The surface that the binder covered was made mostly of loops, with a little helix and strand alongside. It offered an exposed leucine, two consecutive prolines and a scattering of polar and charged groups. It belonged to a KTSC domain-containing protein from Alphaproteobacteria, and the binder was a helical miniprotein of 93 residues.

Target sequence: MPSSVVKTIAYEIEHSRLTVTFVSGRVYEYYLVPPSVAQAFSSSTSKGTYFNRHIRDHYTCREKITSAA

Starting binder: SKRQMRIADSLANAFVEITYDLLTKKQRRRLKRTVRRARRRARRAGSAIVQLKGLRREATRLLRENRSDPELRRKLRNVYDTVQERIKLLEAQ

Predicted starting complex, target first:
């Protein structure tokens, strides 16, 4: 499991897609995340704690590979 | 609006994509038919809510049919919750 130390959170309301960047540099996309969950995540006082309790293993995800081959 | 219909299309595509491999052959055919029908009805009505309600209805039906597959149930719940929140947003406008 990648580090749970969250660097940035982005939410695409048009796709209901949550993108989480960790301080390790790894990026994961989470699919079909309700807007209320994304808002609660963004507003949480401990994003790492919220991620582990409410996002990790709750939504279908893929690691986003950004390096050109 | 056209934007709201594009959002509903995106949710329909995601519904199919995240559940397909976990559904039976009969359920796959029904889901694809339901998605096509919901889109067509929404276009005729000029209302993304019509499409979203079709998606919500199918997610509910699949949840009733799948009582013991935790992974599929989690995915169906995610579809339902996301679609339901979109419906509530549009109805509040």
């Amino acid at each position: 499991m990648p580090s749970s130390v969250v660097k940035t959170i982005a939410y695409e309301i048009e796709h209901s897609r949550l993108t989480v960047t960790f301080v390790s540099g790894r990026v994961y996309e989470y699919y079909l995340v309700p807007p209320s969950v994304a808002q609660a995540f963004s507003s949480s006082t401990s994003k790492g704690t919220y991620f582990n309790r409410h996002i990790r293993d709750h939504y279908t995800c893929r690691e986003k590979i950004t390096s050109a081959a | 609006s056209k934007r709201q219909m594009r959002i509903a299309d995106s949710l329909a595509n995601a519904f199919v994509e995240i559940t397909y491999d976990l559904l039976t052959k009969k359920q796959r055919r029904r889901l694809k038919r339901t998605v096509r029908r919901a889109r067509r009805r929404a276009r005729r009505a000029g209302s993304a809510i019509v499409q979203l309600k079709g998606l919500r209805r199918e997610a509910t039906r699949l949840l009733r049919e799948n009582r013991s597959d935790p992974e599929l149930r989690r995915k169906l719940r995610n579809v339902y919750d996301t679609v339901q929140e979109r419906i509530k947003l549009l109805e509040a406008q």

Structures and outcomes were computed rather than measured, with each swap judged by how a structure prediction model scored the interface.

At the outset, the binder's helix 1 lay against target Glu14, His15, Leu32 and Thr60. Its helix 4 ran from target His58 and Tyr59, past Leu32, to Pro34, Pro35 and Ser36.

## Mutant 1: position 85

With histidine in place of the binder's Glu85, predicted binding was essentially unchanged, so the starting design remained the current lead. The glutamate, on helix 4, had rested against target Pro34, Pro35 and Ser36, hydrogen bonding to the serine's backbone and side chain. Histidine only grazed target Thr60 and Arg62, because the binder had docked differently. A similar outcome thus concealed a different interface.

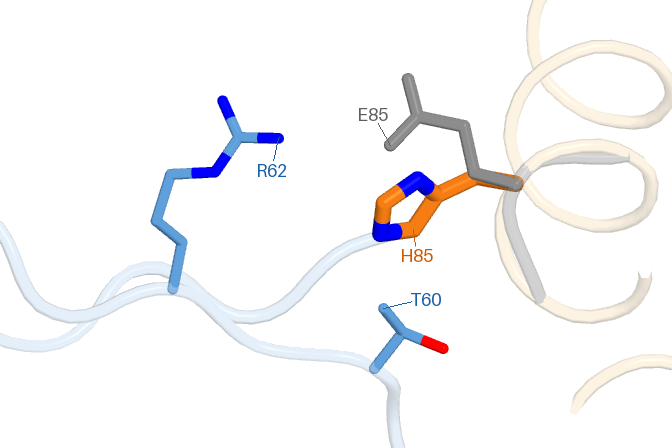
Histidine (orange) in place of Glu85 (gray), near target Thr60 and Arg62 (blue), with the old binder laid onto the new pose. These views use one predicted model apiece and draw its polar contacts as dashes; only those that persist from model to model count as bonds in the text.

## Mutant 2: position 85

Leucine in place of Glu85 was predicted to impair binding severely. The binder shifted again, and leucine settled against target Thr60. Its side chain could not make the hydrogen bonds to target Ser36, and this new arrangement apparently did not compensate as histidine's had.

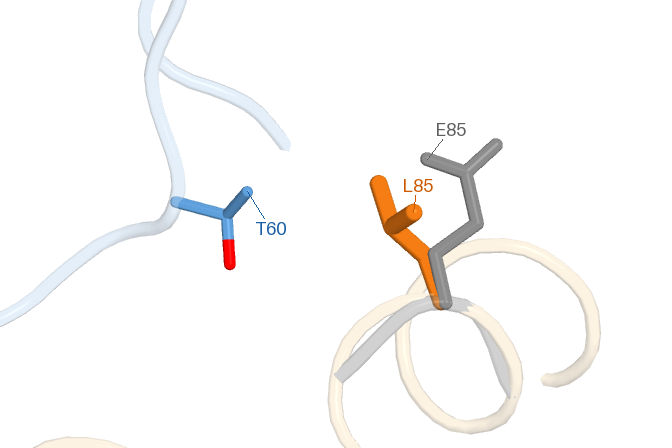
Leucine in place of Glu85, beside target Thr60, with the old binder superposed on the new pose.

## Mutant 3: position 10

Asparagine in place of Ser10 improved predicted binding, and this mutant became the current lead. Serine, on helix 1, had hydrogen bonded to target His15. Asparagine kept that bond, packed against the histidine and added a hydrogen bond to the backbone of target Glu14. Its longer reach and its amide group probably suited this loop.

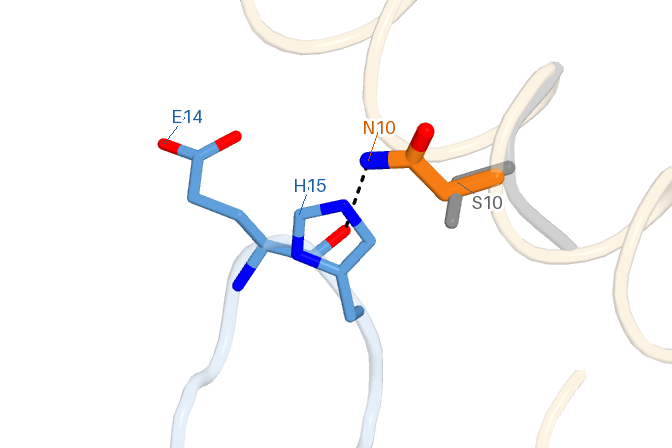
Asparagine in place of Ser10, with target Glu14 and His15.

## Mutant 4: position 69

Predicted affinity fell sharply with lysine in place of Asp69. Neither residue, in a binder loop, made a lasting contact with the target, yet the binder changed its placement. The charge reversal may have disturbed the binder itself, but the contacts offered no explanation.

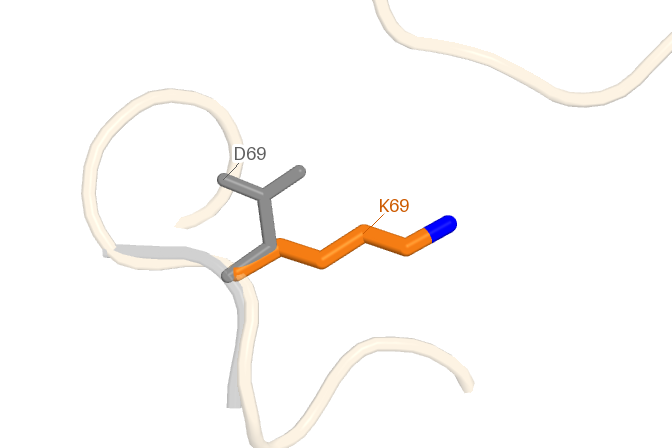
Lysine in place of Asp69, with the old binder laid onto the new pose and no target residue near enough to draw.

## Mutant 5: positions 7, 10 and 81

Threonine in place of Ile7, isoleucine in place of Asn10 and glutamate in place of Asp81 left predicted binding about the same, and the current lead stood. Threonine still leaned on target Glu14, and position 81 still skimmed target Pro34. Isoleucine lay against target His15 without asparagine's hydrogen bonds. Either that loss cost little, or something else in the trio offset it.

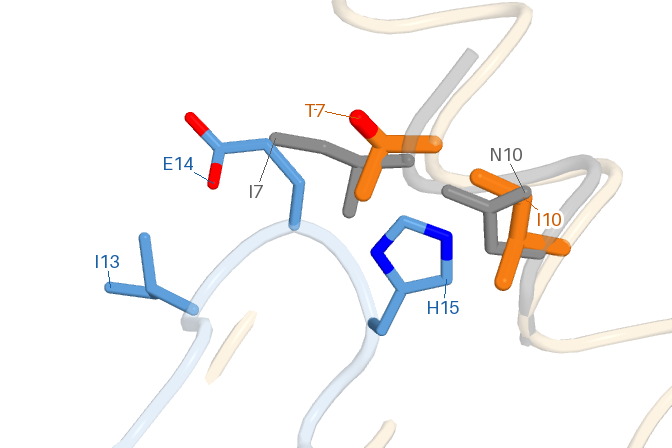
Isoleucine in place of Asn10 and threonine in place of Ile7, with target Ile13, Glu14 and His15.

## Mutant 6: positions 22, 42 and 81

Glutamate in place of Leu22, glycine in place of Ala42 and glutamate in place of Asp81 were together computed to be favorable, and all three entered the current lead. Positions 22 and 42, on helices 1 and 2, had no persistent target contact before or after, and position 81 continued to brush target Pro34. Binder Lys75 even lost a hydrogen bond to target Thr60. The contacts did not explain the gain, and no single swap could be credited.

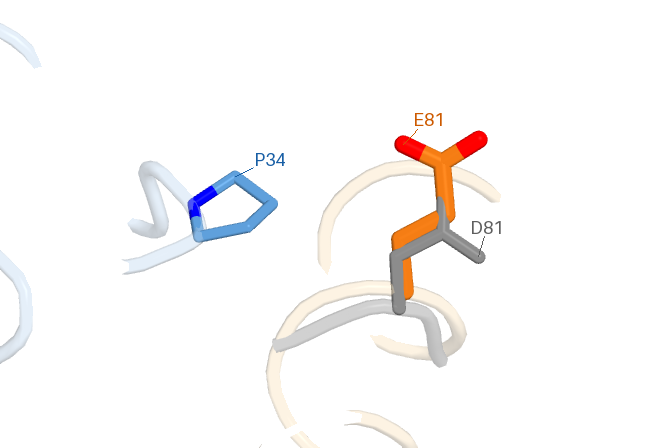
Glutamate in place of Asp81, near target Pro34.

## Mutant 7: positions 10, 14 and 81

A mutant with valine in place of Asn10, serine in place of Ala14 and tyrosine in place of Glu81 was inferior by the score. Valine stayed against target His15 but gave up the hydrogen bond to the backbone of target Glu14. Serine met target Leu32 as alanine had, and tyrosine, like glutamate, hardly reached target Pro34. The lost bond, or a polar hydroxyl beside the leucine, may have contributed.

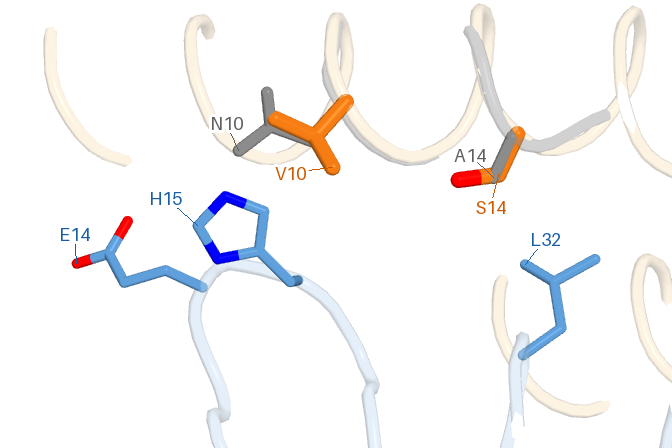
Valine in place of Asn10 and serine in place of Ala14, with target Glu14, His15 and Leu32.

## Mutant 8: positions 10, 18 and 78

Histidine in place of Asn10, alanine in place of Ile18 and arginine in place of Asn78 greatly reduced predicted binding. The binder could not be placed reliably, so its new contacts were unknown. The asparagines had hydrogen bonded to the target backbone at Glu14 and His58, while isoleucine had covered target Leu32. Disturbing all of these at once was plausibly too much.

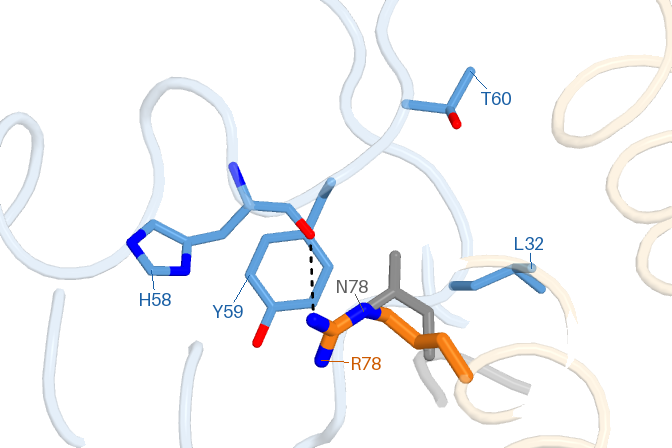
Arginine in place of Asn78, with target Leu32, His58, Tyr59 and Thr60.

## Mutant 9: positions 3, 14 and 74

With tyrosine in place of Arg3, leucine in place of Ala14 and lysine in place of Arg74, predicted affinity fell. Tyrosine touched target Glu14 without arginine's salt bridge, and leucine remained on target Leu32. Lysine kept target His58, let go of Tyr59 and hydrogen bonded to the backbone of Asp57. Elsewhere, binder Arg6 gained a salt bridge to target Glu14, and binder Ile18 reached target Tyr31 and Thr60. New contacts were therefore no guarantee of improvement, and the cause stayed unclear.

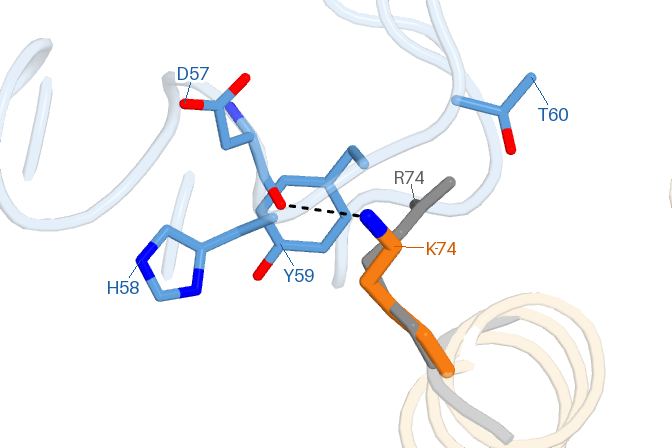
Lysine in place of Arg74, with target Asp57, His58, Tyr59 and Thr60.

## Mutant 10: position 7

Lysine in place of Ile7 was computed to be strongly unfavorable, and no trustworthy docking emerged. Isoleucine had packed against target Glu14, so a positive charge might have seemed a natural partner. Perhaps the long lysine fitted poorly, or was repelled by the binder's own Arg3 and Arg6. Compact, uncharged threonine had been tolerated here, albeit alongside other swaps.

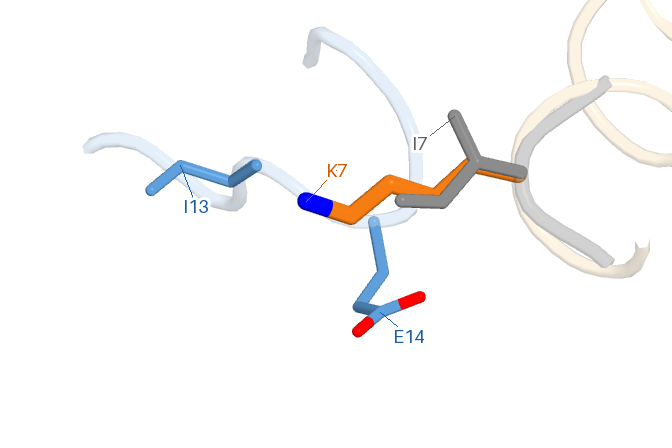
Lysine in place of Ile7, with target Ile13 and Glu14 and the mutant laid onto the earlier design's pose.

## Mutant 11: position 85

Valine in place of Glu85 was far inferior by the score. The binder adopted another orientation, in which valine had no consistent partner on the target. As with leucine, the hydrogen bonds to target Ser36 disappeared, seemingly with nothing adequate to replace them.

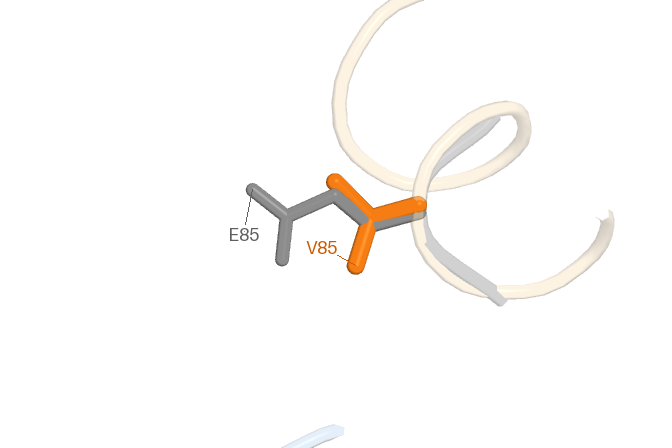
Valine in place of Glu85, with the old binder superposed on the new pose and no target residue close enough to show.

## Mutant 12: positions 14, 18 and 74

Tyrosine in place of Ala14, leucine in place of Ile18 and serine in place of Arg74 were predicted to impair binding badly, leaving the binder's placement uncertain. Alanine and isoleucine had both sat against target Leu32, and arginine against target His58 and Tyr59. Tyrosine may have overfilled the space by that leucine, and serine may have fallen short of the rings, but neither swap was tested alone.

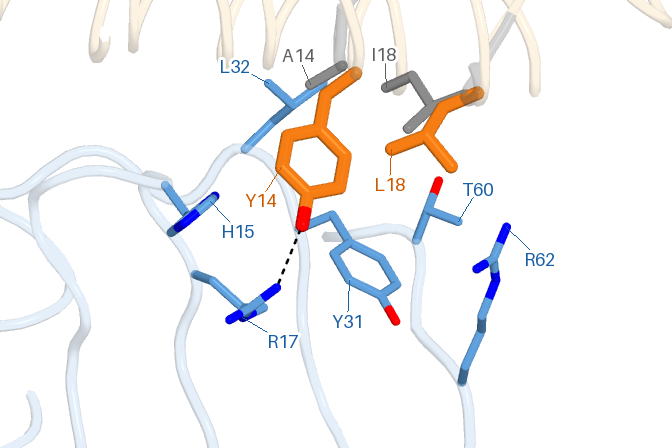
Tyrosine in place of Ala14 and leucine in place of Ile18, with target residues including His15, Tyr31, Leu32 and Thr60.

## Mutant 13: positions 75, 79 and 85

With arginine in place of Lys75, phenylalanine in place of Val79 and glutamine in place of Glu85, predicted binding was much reduced. Yet the contacts scarcely changed. Position 75 still grazed target Thr60, and position 79 still met target Leu32. Glutamine kept the target prolines and the hydrogen bonds to Ser36, losing only its packing on that serine. The missing charge or phenylalanine's bulk could have been responsible.

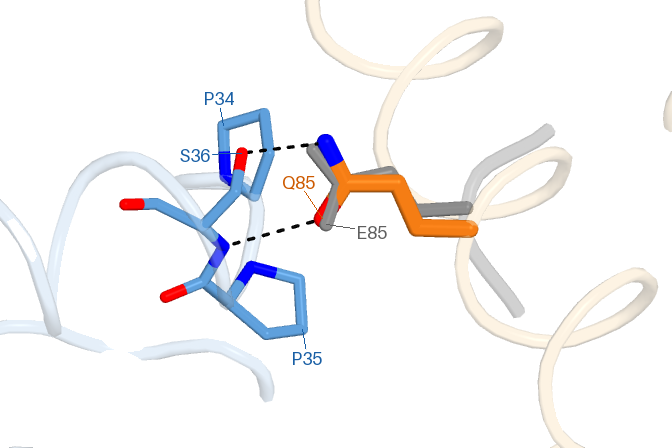
Glutamine in place of Glu85, with target Pro34, Pro35 and Ser36.

## Mutant 14: position 78

Leucine in place of Asn78 lowered predicted affinity. Asparagine, on helix 4, had hydrogen bonded to the backbone of target His58 and rested on Tyr59. Leucine, similar in size but nonpolar, ended up against target His15 in a repositioned complex. This suggested that the amide had helped hold the helix in register.

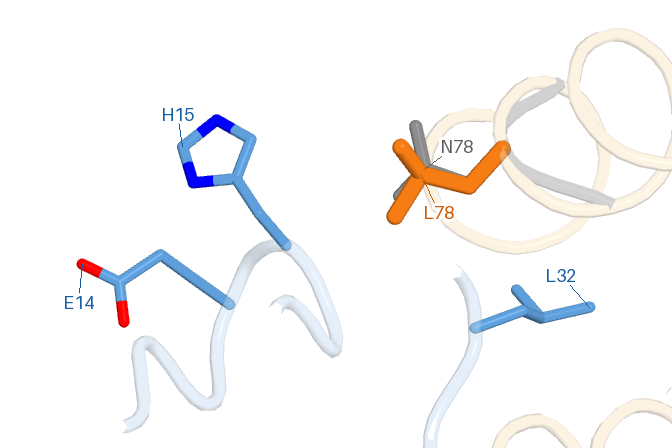
Leucine in place of Asn78, with target Glu14, His15 and Leu32 and the old binder laid onto the new pose.

## Mutant 15: position 86

With phenylalanine in place of Arg86, predicted affinity rose, and the swap joined the current lead. Arginine had only brushed target Ile13, whereas the ring nestled against both Ile13 and Pro35. These nonpolar side chains probably suited an aromatic partner better than a charged one. Binder Arg6 also gained a salt bridge with target Glu14.

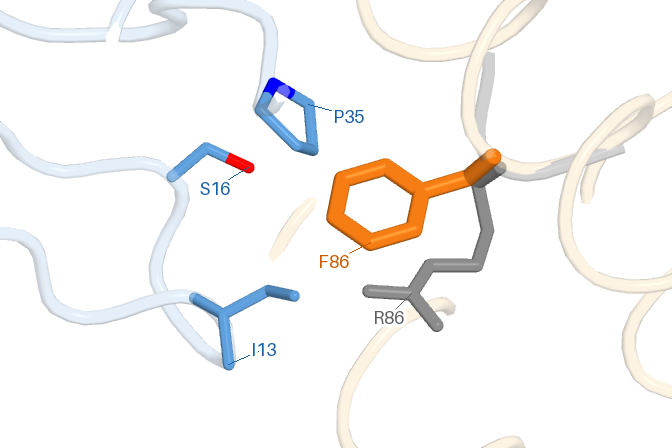
Phenylalanine in place of Arg86, with target Ile13, Ser16 and Pro35.

## Mutant 16: position 85

Leucine in place of Glu85, now beside Phe86, reduced predicted binding steeply. This time leucine stayed against target Pro34, Pro35 and Ser36, but the hydrogen bonds vanished, and binder Thr82 stopped packing on target Leu32. Merely covering the site appeared to be no substitute for bonding to it.

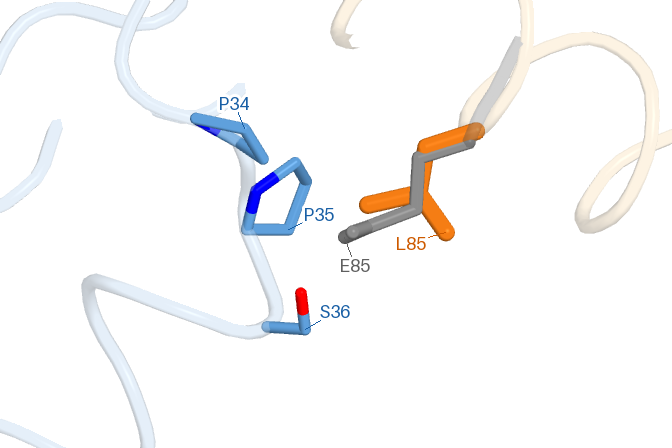
Leucine in place of Glu85, with target Pro34, Pro35 and Ser36.

## What the predictions favored

The best design was mutant 15, far superior to the start by the score and with a confidently modelled interface. It carried asparagine in place of Ser10, glutamate in place of both Leu22 and Asp81, glycine in place of Ala42 and phenylalanine in place of Arg86.

Final binder: SKRQMRIADNLANAFVEITYDELTKKQRRRLKRTVRRARRRGRRAGSAIVQLKGLRREATRLLRENRSDPELRRKLRNVYETVQEFIKLLEAQ

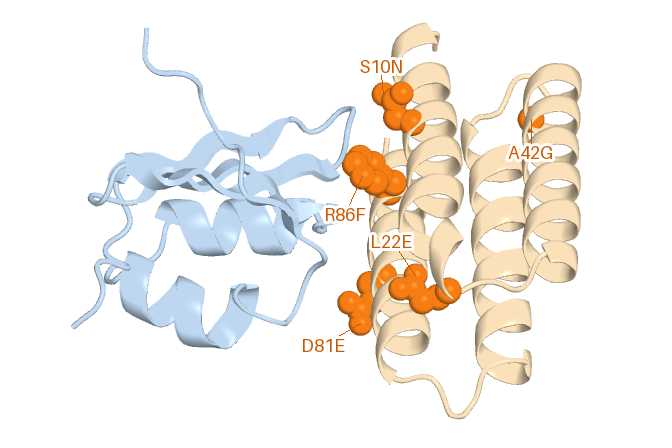
The final complex, with the target pale blue, the binder pale orange and the side chains that differed from the start as orange spheres.

The predictions favored modest side chains around target Leu32, supplied by binder Ala14, Ile18, Val79 and Thr82. Polar anchors flanked them: Asn10 and Asn78 bonded to the target backbone at Glu14 and His58, and Glu85 to target Ser36. Binder Arg3, Arg6 and a compact Ile7 engaged target Glu14, Arg74 lay on target His58, and an aromatic ring at position 86 covered target Ile13 and Pro35.

The predictions argued against aliphatic side chains at binder positions 78 and 85, and against lysine at 7 or 69. Extra bulk at 14 or 79 also looked worth avoiding, though that evidence came only from combined swaps.